An isoleucine just beyond a run of aspartates marks this site on a CheY-like chemotaxis protein from Rufibacter. The binder is a helical miniprotein of 88 residues. Every structure and binding verdict here comes from computation, not experiment.

Target: MTVLSSICLIDDDNIYQYYSKSLILTSGKAEKVLQFFDGQEALEFLTQHQHEAGLLPELILLDLEMPYMDGWQFLDQFSQLQLAKEVTLYIASSSTSMIDQDRAKKYPQVKGYMIKPMRAEQFVEIINSVTNTPEA

Starting binder: SSKKELERAKRNRKYRLEIRKLLNKHMGVPPHLISKKALRKEVQDEMRKTVKKKHYKDLDKVLDDAIMMFMHIMEKKRIRLEAAARGQ

Each candidate makes one swap in the current lead, initially the starting binder, and is judged against it.

## R20K

Problem: Binder Arg20, in helix 1, forms salt bridges with target Asp12 and Asp13. Which way would R20K move predicted binding?

Solution: Sharply downward, with no reliable pose. Lysine keeps the charge but probably cannot span both aspartates as arginine's broad guanidinium group does.

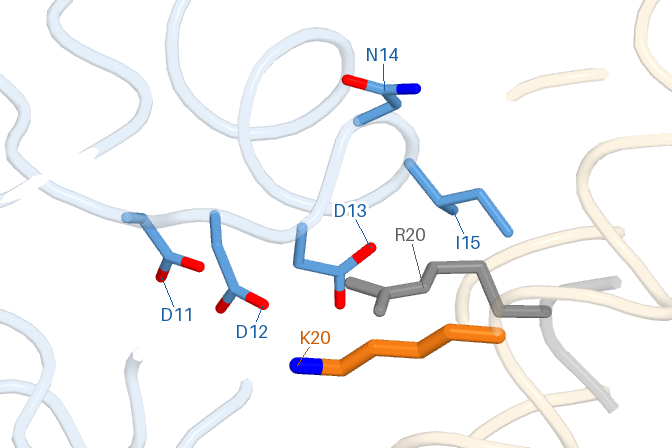
R20K near target Asp12, Asp13 and Ile15, with the old side chain gray, the new one orange and target residues blue. Dashes in these pictures mark polar contacts in a single prediction; the text follows the consensus of the predictions, so the two can differ.

## N24P

Problem: Binder Asn24 hydrogen-bonds to target Asn14 and rests against Ile15. Might N24P be expected to bind more poorly?

Solution: Yes, far more poorly, and its placement is uncertain. Proline cannot donate a hydrogen bond and may distort helix 1.

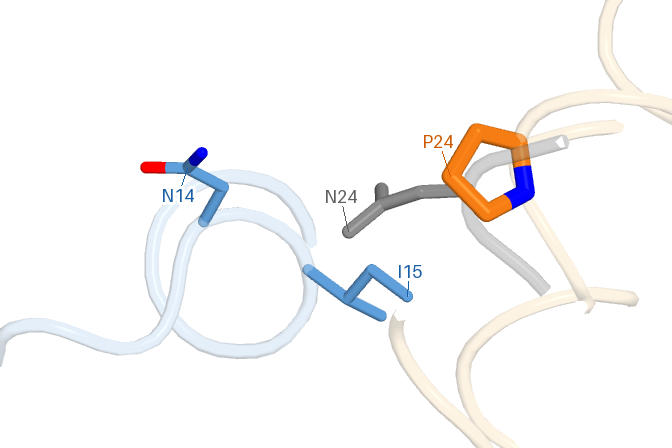
N24P near target Asn14 and Ile15.

## R16N

Problem: Binder Arg16, in helix 1, pairs with target Glu65 and lies against Ser94. True or false: R16N would cost predicted binding.

Solution: True, heavily; no convincing complex emerges. Asparagine is neutral and probably too short to reach the glutamate.

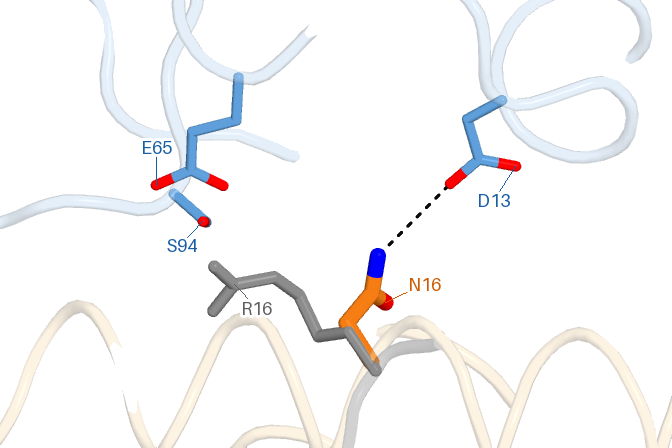
R16N near target Asp13, Glu65 and Ser94.

## E5L

Problem: Binder Glu5, early in helix 1, leans on target Ser97. Where would E5L send modelled binding?

Solution: Far down, without a dependable pose. Leucine may be poorly suited to this polar edge of the site.

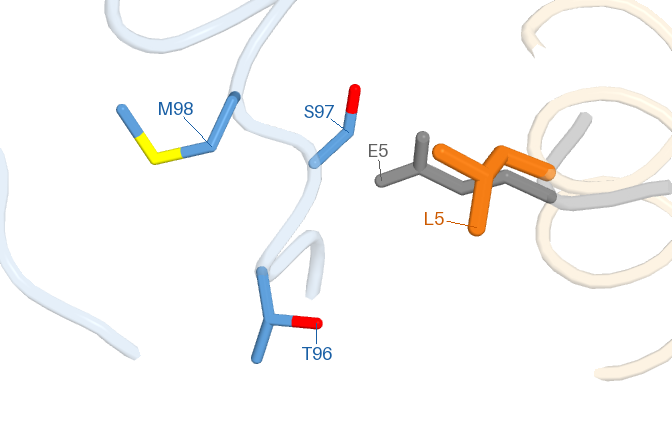
E5L near target Thr96, Ser97 and Met98.

## Y56W

Problem: Binder Tyr56, in helix 3, has no lasting target contact. Should Y56W be expected to weaken binding?

Solution: Yes, greatly, leaving the pose unsettled. Contacts do not explain this; the larger ring might disturb the binder's fold.

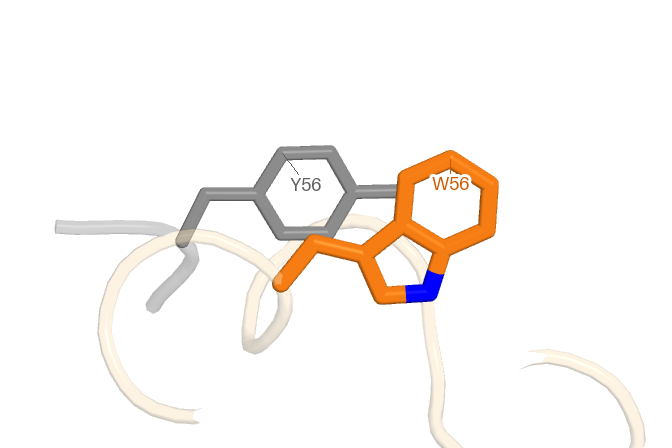
Y56W, with no target residue close enough to draw.

## Y15F

Problem: Binder Tyr15, in helix 1, also lacks a steady target partner. True or false: Y15F would reduce computed binding.

Solution: True, drastically, and no trustworthy pose remains. Only a hydroxyl is removed, and the interface offers no explanation.

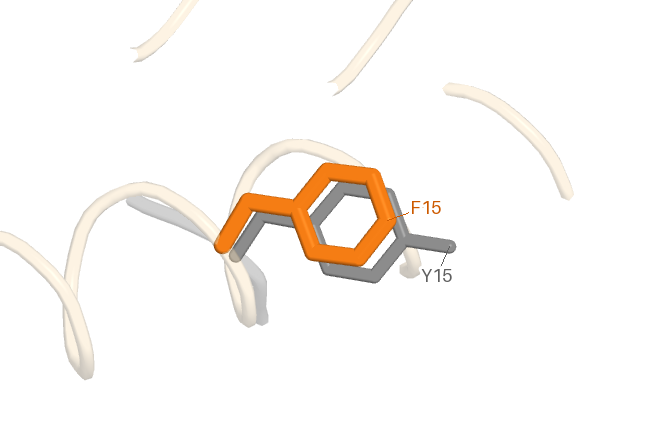
Y15F, with no target residue near enough to show.

## R16T

Problem: In the current lead, Arg16 still meets target Glu65 and Ser94. Which direction would predicted binding take with R16T?

Solution: Steeply downward, with no reliable placement. Like asparagine, threonine lacks the reach and charge that Glu65 appears to need.

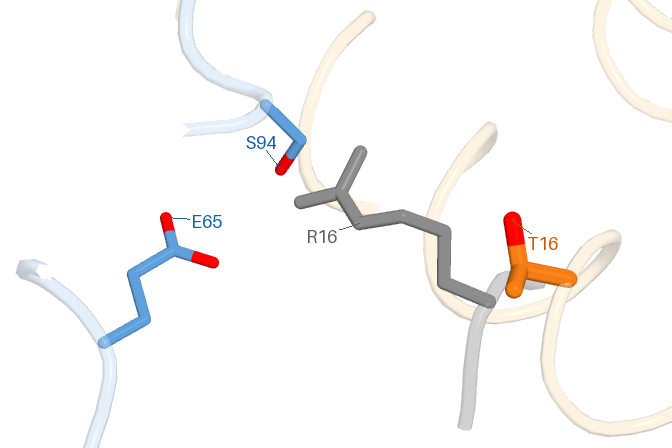
R16T near target Glu65 and Ser94.

## N12L

Problem: Binder Asn12, in helix 1, makes no consistent target contact. Might N12L be expected to bind less well?

Solution: No, it is predicted to bind better and becomes the current lead. Leu12 finds no steady partner either, and binder Lys77 leaves target Tyr18. Contacts cannot account for the gain, though leucine's helix preference might.

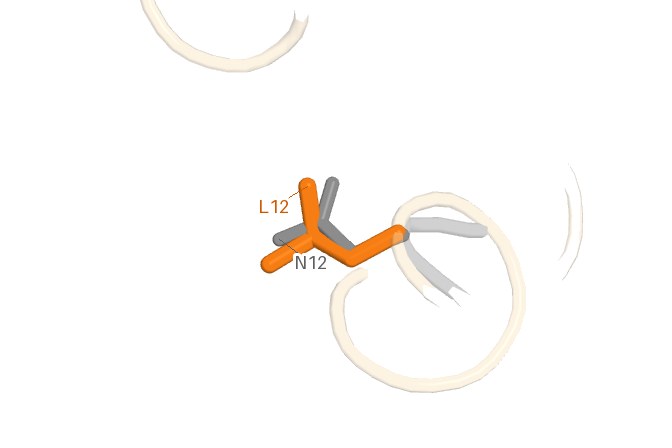
N12L, with no target residue within drawing range.

## A9K

Problem: Binder Ala9, in helix 1, has no steady hold on the target. True or false: adding A9K would cost predicted binding.

Solution: False; it gains, and the swap joins N12L in the current lead. Lys9 forms a salt bridge with target Asp100, while binder Glu5 hydrogen-bonds to target Ser97 and the Met98 backbone. The long, positive side chain probably anchors this end of the helix.

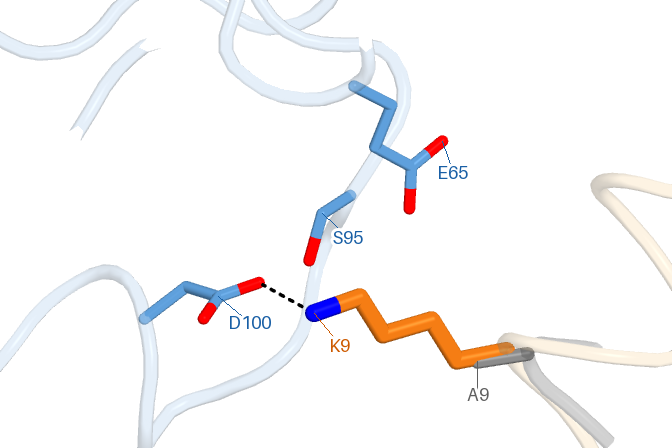
A9K near target Glu65, Ser95 and Asp100.

## K76E

Problem: Binder Lys76, in helix 3, only grazes target Ser22 and Thr26. How would K76E shift modelled binding?

Solution: Downward, so it is not kept. Glu76 hydrogen-bonds to target Tyr18 and binder Arg13 gains a salt bridge with target Glu65, but binder His72 loses its packing against target Ser22. That loss may outweigh the additions.

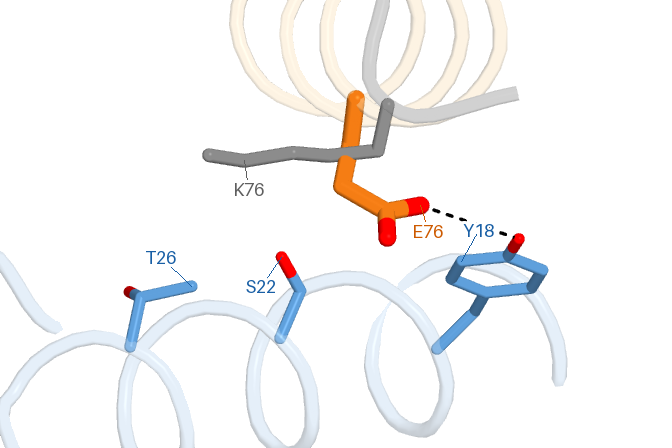
K76E near target Tyr18, Ser22 and Thr26.

## D65E

Problem: Binder Asp65, in helix 3, sits against target Pro117 and pairs with Arg119. Is poorer binding expected from D65E?

Solution: Yes, much poorer. The glutamate still touches Pro117, but the salt bridge disappears. Its extra carbon probably puts the charge out of position.

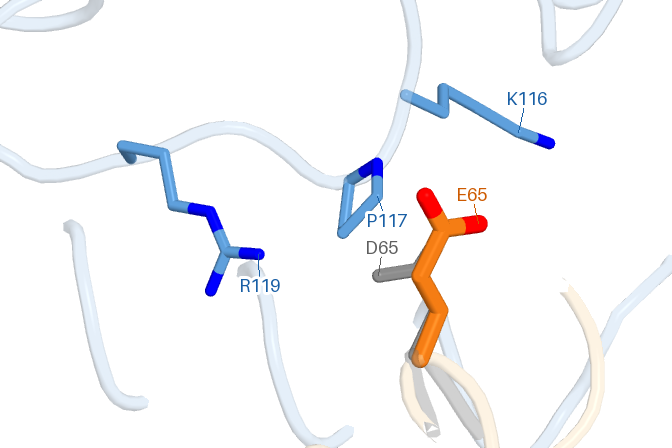
D65E near target Lys116, Pro117 and Arg119.

## R16K

Problem: Binder Arg16 pairs with target Glu65 and hydrogen-bonds to Ser94. True or false: R16K would sacrifice predicted binding.

Solution: True, by a wide margin. Lysine keeps the Ser94 bond but loses Glu65 and sits near target Lys116, a like charge. Binder Arg13 picks up target Asp12 and the Glu65 backbone, apparently without compensating. All the swaps tried here suggest that arginine's reach and shape matter along with its charge.

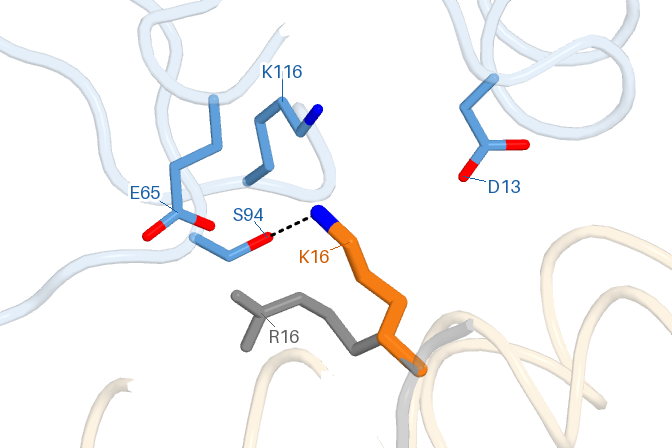
R16K near target Glu65, Ser94 and Lys116.

## H72R

Problem: Binder His72, in helix 3, lies against target Tyr19 and Ser22, hydrogen-bonding to the serine. Which way would H72R push computed binding?

Solution: Far downward, with no credible pose. A long, flexible arginine probably cannot reproduce the compact ring's fit.

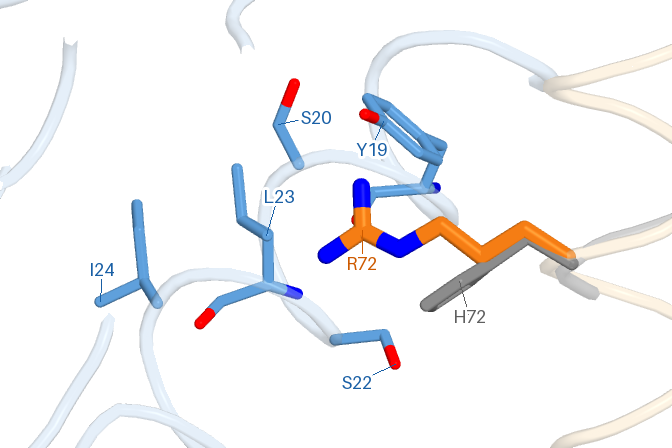
H72R laid onto the earlier design's pose, near target Tyr19, Ser22 and Leu23.

## A66Y

Problem: Binder Ala66, in helix 3, has no regular target contact. Might A66Y be expected to bind more weakly?

Solution: No, stronger binding is predicted, and this candidate becomes the current lead. Tyr66 hydrogen-bonds to target Asp13 and packs against Asp13 and Ile15. Binder Met69 also reaches that isoleucine, although binder Arg80 loses a hydrogen bond to target Tyr18. Tyrosine seems to suit this boundary, offering a ring to the hydrophobic side and a hydroxyl to the acid.

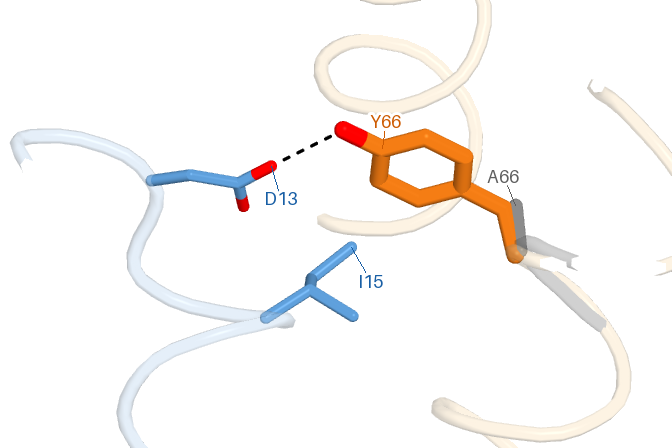
A66Y near target Asp13 and Ile15.

## K76E with Tyr66 present

Problem: Binder Lys76 still just brushes target Ser22 and Thr26. True or false: K76E would now lower predicted binding.

Solution: False; it stays about level, and the current lead keeps lysine. Glu76 merely skims the same residues. The swap's effect seems to depend on the surrounding design, though it helps in neither setting.

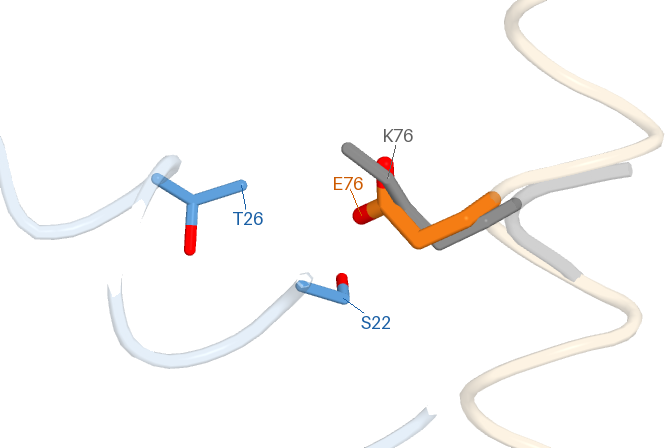
K76E near target Ser22 and Thr26.

## R20Y

Problem: Binder Arg20 bridges target Asp12 and Asp13 and now also touches Ile15. Where would R20Y take predicted binding?

Solution: Sharply down. Tyrosine keeps the Ile15 contact but neither salt bridge, and binder Asn24 loses its bond to target Asn14. Binder Arg13 engages target Asp12 and the Glu65 backbone, seemingly a poor substitute. With R20K, this suggests that the aspartates favor a guanidinium group.

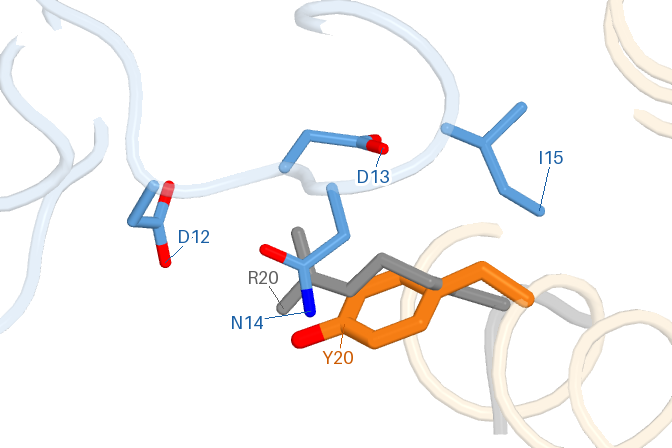
R20Y near target Asp12, Asp13, Asn14 and Ile15.

## What this target wants

The best design carries A9K/N12L/A66Y. It has a confidently modelled interface and is predicted to bind far better than the starting binder.

Final binder: SSKKELERKKRLRKYRLEIRKLLNKHMGVPPHLISKKALRKEVQDEMRKTVKKKHYKDLDKVLDDYIMMFMHIMEKKRIRLEAAARGQ

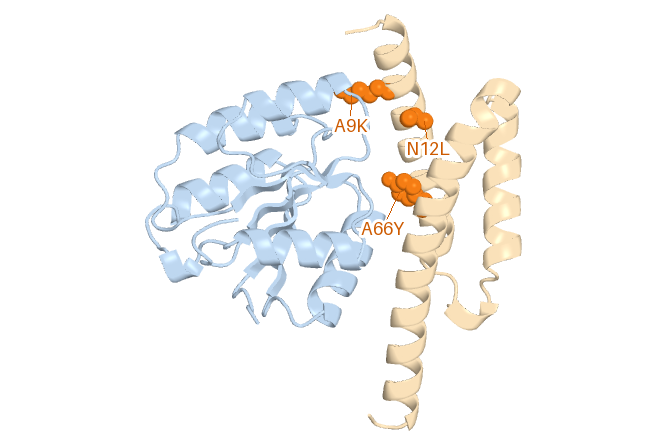
The final complex, with the target pale blue, the binder pale orange and the changed side chains as orange spheres.

Along helix 1, the predictions favor positive side chains facing the target's acids: Lys9 for Asp100, Arg16 for Glu65, and Arg20 for Asp12 and Asp13. They also favor the binder's polar Glu5 beside target Ser97 and Met98, and its Asn24 beside target Asn14.

Along helix 3, they favor a short acid at position 65 for target Arg119, tyrosine at 66 for target Asp13 and Ile15, and histidine at 72 for target Tyr19 and Ser22. Binder Leu23, Met68, Met69 and Ile73, never swapped here, together cover the target's hydrophobic patch of Ile15, Tyr16, Tyr18, Tyr19 and Pro117.

Away from the contacts, the predictions prefer the binder's Leu12, Tyr15 and Tyr56, for reasons the interface does not reveal. They argue against proline at 24, find no benefit in glutamate at 76, and warn against assuming that equal charge is enough: lysine for arginine at 16 or 20, or glutamate for aspartate at 65, brings a large predicted loss of binding.